Client: My target is an LXG domain-containing protein from Lacticaseibacillus: MSTLSSTTTTNSIQPLAHSLERLLIFKEVFAQHIQTCENIITGNCLARDTLADLKNYFARNLDHFNPFVQSLCAVPVPVRYQRDLEKIVMAVTRYRNAIEDIIEAIDAAAVDQVTFRMGVKQSRALDWVDGAYIDQLRLADGQFGYCSMVG

The starting minibinder is: STYRVLIKLLRFRWNNNMAGKGNNDADLSKFDKSEADAEDLAFIKELEKMTVDEAFDAVILSL

Predicted starting complex, target first:
């Protein structure tokens, strides 16, 4: 199989794109934990989970997310993408803080619903970083090479 | 890509769990594997043996 590896040491957007793909998996897991919590609050819970178990799973996944956020902050990008990286890091930091607040709202006996809902609202700061955004980054990187050759 | 397969898998497992189906009844035989490569398929087979929460842990640890 003859393929060009996107993980080479070339100065490209692929390292950032790969990190953002991992970010989307974290976002999906946390979104499902948030939905589980909402289901428990509204009494629509068919799950066998308790609030204590949910808080433990949520917190354990945040412990994995924190070092990932540190690695994302250090991802090498071409100079023309440095502002994009800065915006992403700012949004991911706000998102991580929102997840932390959501977890702190969960107690074995009850959820602090005001704190929980505020955290959920704040977690939307990262909604714009999605699969379509990653696709646009890769497309723009390829187009830059073409435009540079024409000029 | 592998991440898109994993996200679809997590959503598939979660949606079936919310419908009240057990892991065995909601098994991954109905999950669309057409985009999965051999390594993805092997990973999916291991996840079939797990609860939804265990599968989340396994996916996160694979990152």
């Amino acid at each position: 199989m003859s393929t060009l590896s996107s993980t080479t040491t070339t100065n490209s957007i692929q390292p950032l794109a790969h990190s953002l793909e991992r970010l989307l998996i974290f976002k999906e897991v946390f979104a499902q934990h948030i939905q589980t919590c909402e289901n428990i609050i509204t009494g629509n819970c068919l799950a066998r989970d308790t609030l204590a178990d949910l808080k433990n799973y949520f917190a354990r996944n945040l412990d994995h997310f924190n070092p990932f956020v540190q690695s994302l902050c250090a991802v090498p990008v071409p100079v023309r993408y440095q502002r994009d990286l800065e915006k992403i890091v700012m949004a991911v930091t706000r998102y991580r803080n929102a997840i932390e607040d959501i977890i702190e709202a969960i107690d074995a006996a009850a959820v602090d619903q005001v704190t929980f809902r505020m955290g959920v609202k704040q977690s939307r700061a990262l909604d714009w970083v999605d699969g379509a955004y990653i696709d646009q980054l890769r497309l723009a990187d390829g187009q830059f090479g073409y435009c540079s050759m024409v000029g | 890509s592998t991440y898109r397969v994993l996200i679809k898998l997590l959503r598939f497992r979660w949606n079936n769990n919310m419908a009240g189906k057990g892991n065995n009844d909601a098994d991954l035989s109905k999950f669309d594997k057409s985009e999965a490569d051999a390594e993805d398929l092997a990973f999916i087979k291991e996840l079939e043996k797990m609860t939804v929460d265990e599968a989340f842990d396994a996916v996160i640890l694979s990152l």

Where does it sit?

Consultant: Its helices 1 and 3 lie against a helical face of the target. There, the target's nonpolar Leu24, Ile25, Phe26 and Val29 are accompanied by charged and polar residues such as Arg22, Glu28, Gln32 and Arg60. All structures and binding effects here are predictions, and experiments might show otherwise.

Client: Does W14I with M18E make the binder stick better?

Consultant: No, predicted binding is far worse. In the starting helix 1, Trp14 rests on the target's Gln32 and Gln35, and Met18 on its Asn39. The variant removes a large ring and adds a charge, but it cannot be placed reliably, so its contacts are unknown.

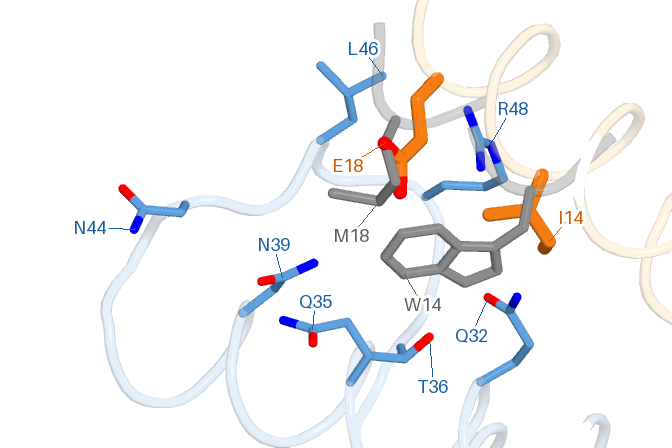
W14I and M18E, with old side chains gray, new ones orange, and target residues including Gln32, Gln35 and Asn39 blue. Only one of the repeated predictions is pictured each time, with dashes for its possible hydrogen bonds; a bond that most other predictions lack is treated as absent in the text.

Client: Suppose R11P, F56L and L61V were present. Would it be a poorer binder?

Consultant: Yes, a much poorer one is predicted, with no dependable placement. Originally, binder Arg11 forms a salt bridge with target Glu28, Phe56 lies against target Gln32 and His33, and Leu61 grazes target His64. Proline cannot make that bridge and may distort helix 1, though the other substitutions could contribute.

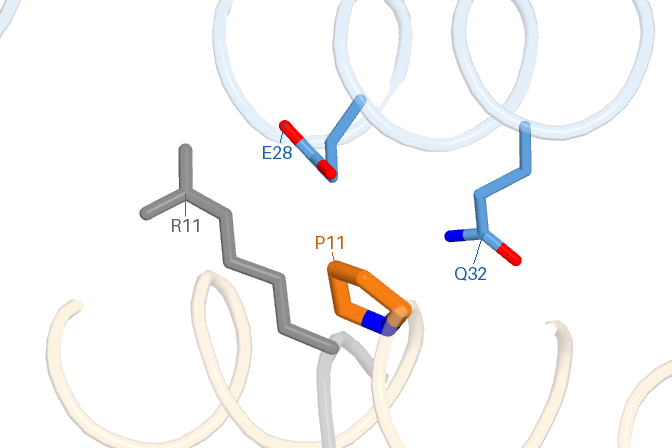
R11P beside target Glu28 and Gln32.

Client: What do Y3N, R11K and I60G do to affinity?

Consultant: They sharply reduce predicted affinity and leave the binding position uncertain. Binder Tyr3 covers target Glu21, Leu24 and Ile25, while Ile60 meets target Phe26, Val29 and His64. Lysine preserves the charge at 11, so losing those two bulky groups is a plausible, unproven cause.

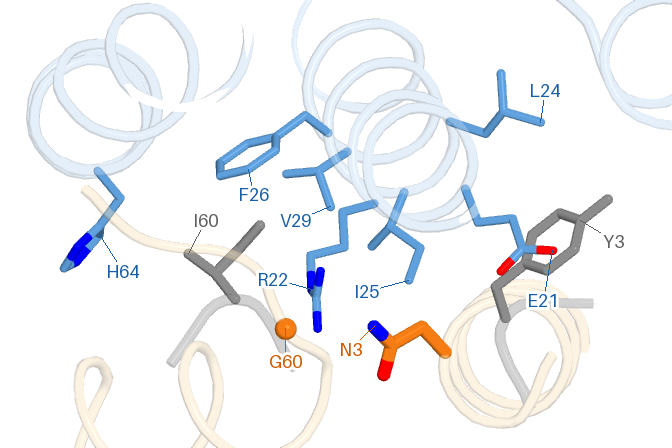
Y3N and I60G laid onto the earlier pose, with target residues including Leu24, Ile25, Phe26 and Val29.

Client: How does R4E with L63V look for binding?

Consultant: Poor; modelled binding deteriorates, and the start remains the best design so far. Reversing the charge at binder position 4 removes a salt bridge to target Asp135. At the binder's tip, Val63 keeps target Arg22 and Ile25 but loses Phe26. Either change could matter.

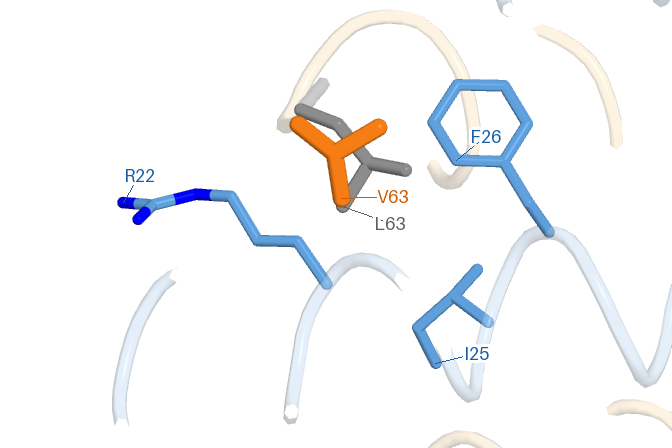
L63V with target Arg22, Ile25 and Phe26.

Client: Do L10I, N17I and L63A make it stick better?

Consultant: Yes, predicted binding improves greatly. In helix 1, Ile10 keeps target Glu28 and trades a backbone hydrogen bond to Gln32 for packing on Val29. Binder Asn17 only grazes target Arg48, whereas Ile17 lies against target Tyr57. Ala63 gives up target Phe26 but hydrogen-bonds through its backbone to Arg22.

Binder Trp14 also gains target His33, Leu54 and a hydrogen bond to the Gln32 backbone, although some contacts go, including binder Arg4's salt bridge. Better nonpolar fit is a likely explanation, with no single substitution creditable. All three carry forward in the best design so far.

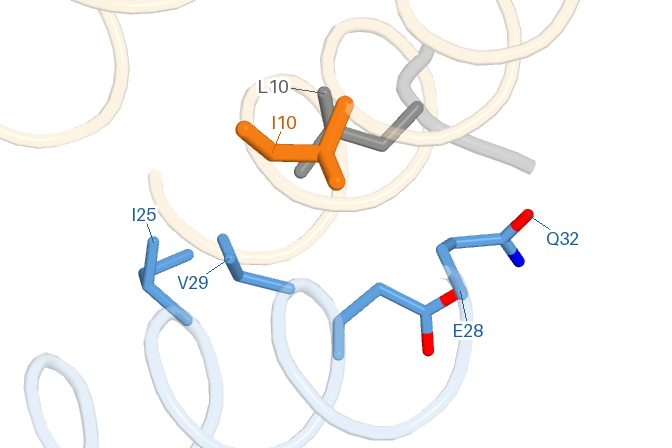
L10I among target Ile25, Glu28, Val29 and Gln32.

Client: Suppose D53P were added. Would binding suffer?

Consultant: Yes, severely, in the prediction. The binder's Asp53, in helix 3, packs against and hydrogen-bonds to target Tyr57. Proline hardly reaches that ring, and binder Phe56 loses it too. The missing bond and proline's strain on the helix probably both count.

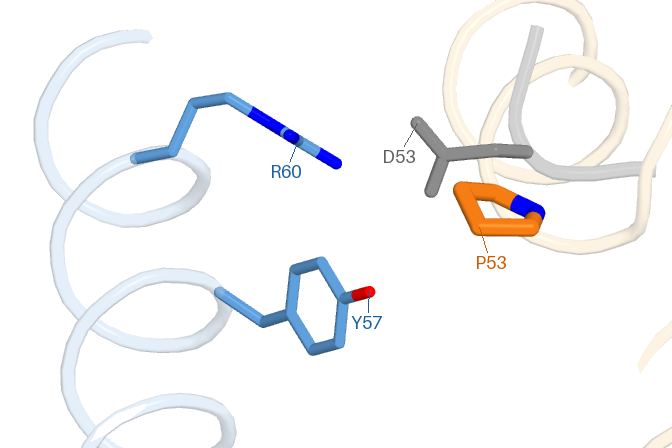
D53P near target Tyr57 and Arg60.

Client: What happens to affinity with R4P and I17L?

Consultant: It is predicted to fall steeply. Binder Arg4 now only skims target Asp135, and Pro4 has no stable contact, while Leu17 still meets target Tyr57 as isoleucine does. The contacts explain little; proline may disturb the start of helix 1, or leucine may fit less well.

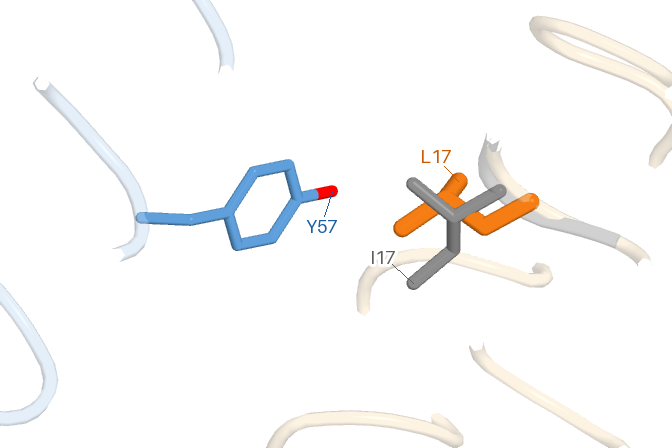
I17L beside target Tyr57.

Client: How do L6V and I10N look?

Consultant: Very poor; computed binding drops a long way. Val6 keeps the contact with target Ile25, but Asn10 merely brushes target Val29 and Gln32, where Ile10 sits against Glu28 and Val29. Binder Trp14 also loses its hydrogen bond to target Gln32. A polar amide probably suits this spot badly, though valine's effect is not separated.

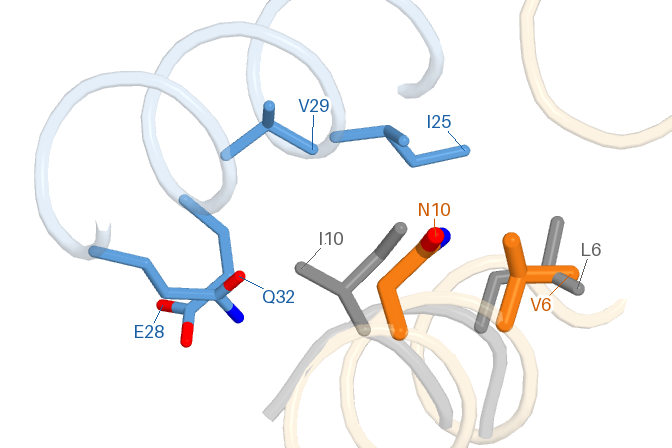
I10N and L6V with target Ile25, Glu28, Val29 and Gln32.

Client: Does I60S give a tighter hold?

Consultant: No, the predicted hold is much weaker. Ile60 in helix 3 presses on target Val29, while the small, polar serine scarcely reaches target Phe26 and Asn61. As a lone substitution, this suggests that the position needs nonpolar bulk.

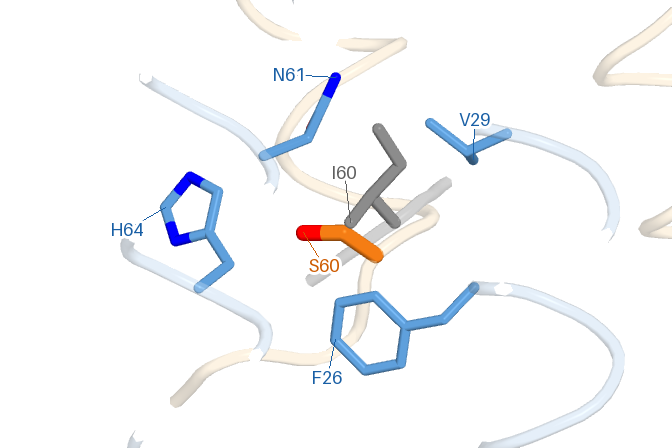
I60S with target Phe26, Val29, Asn61 and His64.

Client: With W14T and A63R, would it become a poorer binder?

Consultant: Yes, it is expected to be far poorer. Binder Trp14 spans target Gln32, His33, Thr36, Leu54 and Tyr57, hydrogen-bonding to Thr36 and the Gln32 backbone. Threonine retains only packing on Gln32, and binder Ile17 and Phe56 lose target Tyr57. Arg63 keeps the backbone bond to target Arg22 but leaves Ile25. Losing the broad ring seems important, although arginine may share the blame.

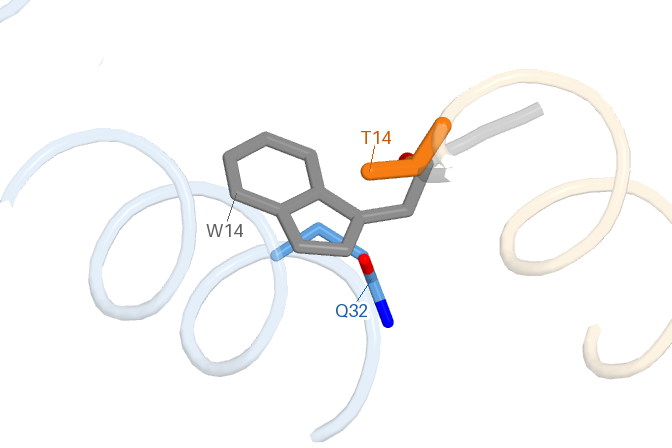
W14T near target Gln32, with the old binder laid onto the new pose.

Client: What does I17P do to affinity?

Consultant: It greatly reduces modelled affinity. Binder position 17 loses target Tyr57, and the whole binder shifts, taking Trp14 off target Leu54 and Tyr57, and Met18 off target Thr36. Proline lacks the backbone hydrogen that a helix uses, so it may deform this end of helix 1.

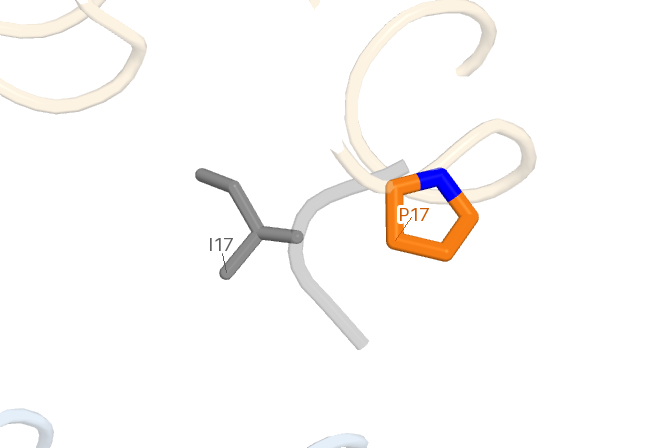
I17P, with the old binder laid onto the new pose and no target residue close enough to draw.

Client: How does G22K look for binding?

Consultant: Promising: predicted binding improves. Gly22, in a binder loop, has no lasting target contact, while lysine just reaches the target's Asp53 and Tyr57. Attraction to that aspartate might help, but such light contact leaves the reason uncertain. Lys22 joins the best design so far.

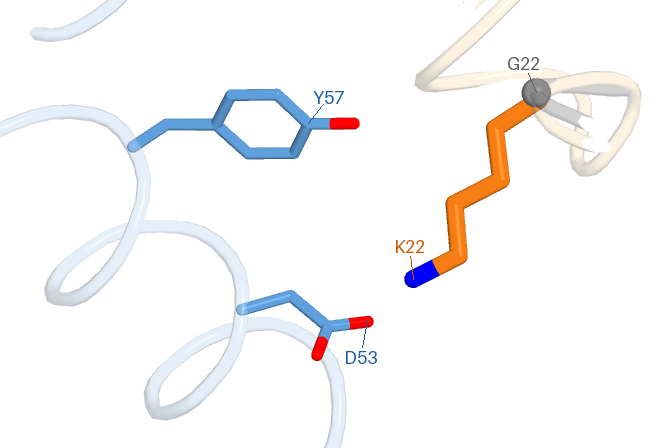
G22K near target Asp53 and Tyr57.

Client: Does I17N with A63V make it stick better?

Consultant: No, computed binding is much worse. Back as asparagine, binder residue 17 leaves target Tyr57 and only skims Arg48, while binder Trp14 loses target Leu54. Val63 preserves alanine's backbone bond to target Arg22 and its contact with Ile25. That points toward position 17 without isolating it.

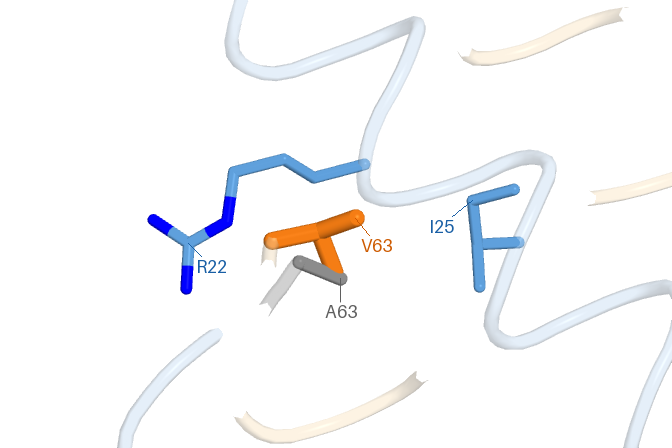
A63V beside target Arg22 and Ile25.

Client: Suppose L61E were present. Would binding be weaker?

Consultant: Yes, weaker binding is predicted. Leu61 in helix 3 now rests on target His64, whereas glutamate finds no steady partner. A nonpolar side chain presumably covers that ring better than a carboxylate, which favors water.

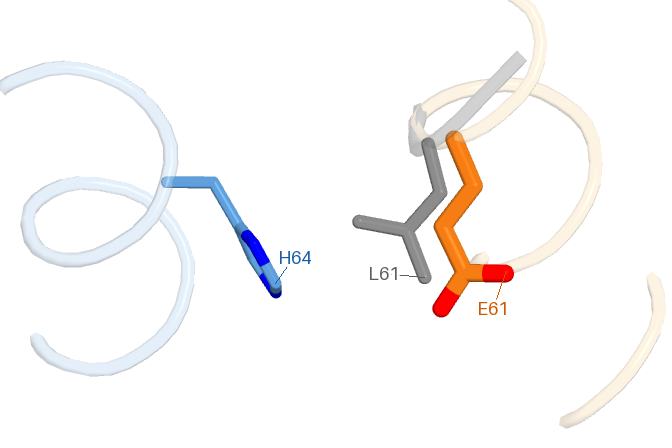
L61E near target His64.

Client: What do Y3E, R4K and L6M do to affinity?

Consultant: They lower predicted affinity. Unlike tyrosine, binder Glu3 misses target Leu24 and puts a negative charge near target Glu21. Lys4 loses a marginal contact with target Asp135, and Met6 stays on target Ile25. Repulsion and reduced packing at position 3 are plausible causes, though the three effects are mixed.

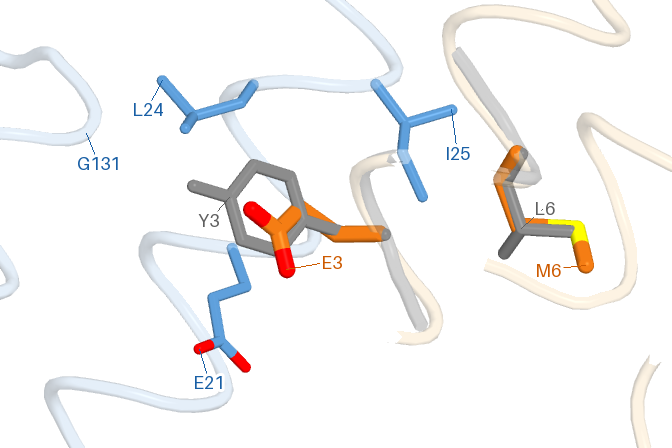
Y3E and L6M with target Glu21, Leu24, Ile25 and Gly131.

Client: How does L6K with R13L look?

Consultant: Very promising: predicted binding improves greatly, and both carry forward. In helix 1, Lys6 lies against target Ile25 as leucine does, presumably using its hydrocarbon stem. Neither Arg13 nor Leu13 steadily contacts the target. The contacts do not explain the gain, which might arise within the binder from either substitution.

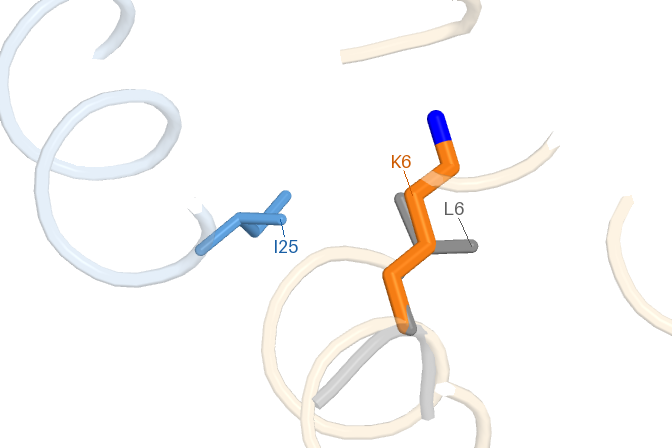
L6K beside target Ile25.

Client: Do W14I, I60L and L61Y make it stick better?

Consultant: No, modelled binding is far worse. Binder Ile14 meets target Val29 and Gln32 but loses tryptophan's reach to His33, Thr36, Leu54 and Tyr57. Leu60 keeps target Phe26 while losing Val29 and His64. Tyr61 adds a hydrogen bond to target His64, apparently without making up the difference. Size and shape seem to matter as well as nonpolar character.

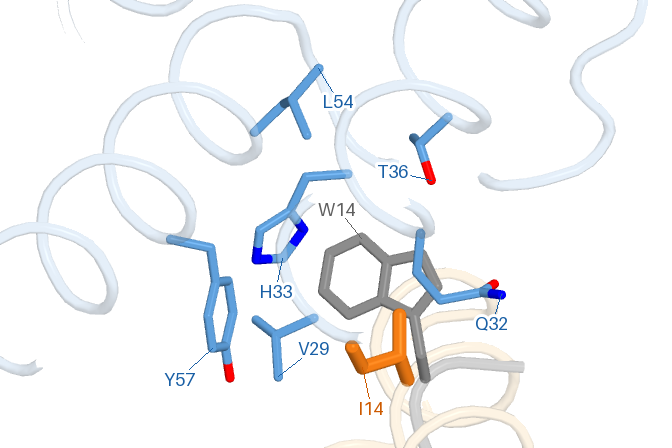
W14I with target Val29, Gln32, His33, Thr36, Leu54 and Tyr57.

Client: Which variant is best overall?

Consultant: The one carrying L6K, L10I, R13L, N17I, G22K and L63A, predicted to bind far better than the start, with a confidently modelled interface: STYRVKIKLIRFLWNNIMAGKKNNDADLSKFDKSEADAEDLAFIKELEKMTVDEAFDAVILSA

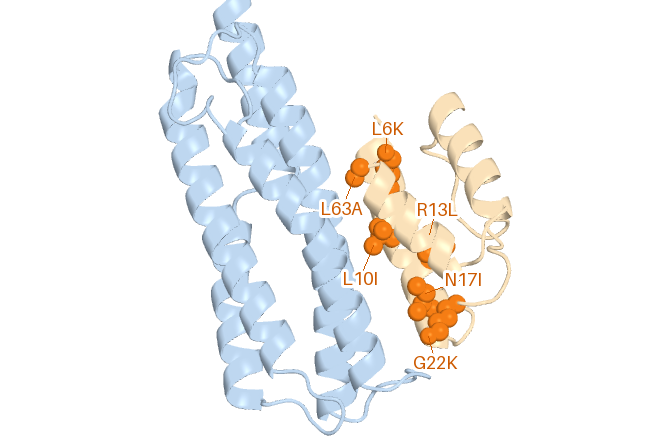
The final complex, with the target pale blue, the binder pale orange, and side chains differing from the start as orange spheres.

Client: So what does this target want from a binder?

Consultant: The predictions favor nonpolar packing from two helices. On the binder, that means a broad aromatic Trp14 reaching from target Gln32 to Tyr57, and isoleucines at 10 against target Val29, at 17 against target Tyr57, and at 60 against target Phe26 and Val29. Tyr3 and Ile7 cover target Leu24 and Ile25, Phe56 meets target His33 and Tyr57, and Leu61 covers target His64.

Around these, they favor matched polar groups: binder Arg11 with target Glu28, and binder Asp53 and Asp57 with target Arg60, Asp53 also hydrogen-bonding to target Tyr57. Lysine is favored at binder position 22, and alanine suffices at 63, where the backbone bonds to target Arg22. Single substitutions support the choices at 17, 22, 53, 60 and 61; the rest depend on combined changes or modelled contacts.

The predictions argue against proline in the binder's helices, smaller residues at 14, small or polar ones at 10, 17 and 60, and negative charge at 61 or, less certainly, at 3 and 4.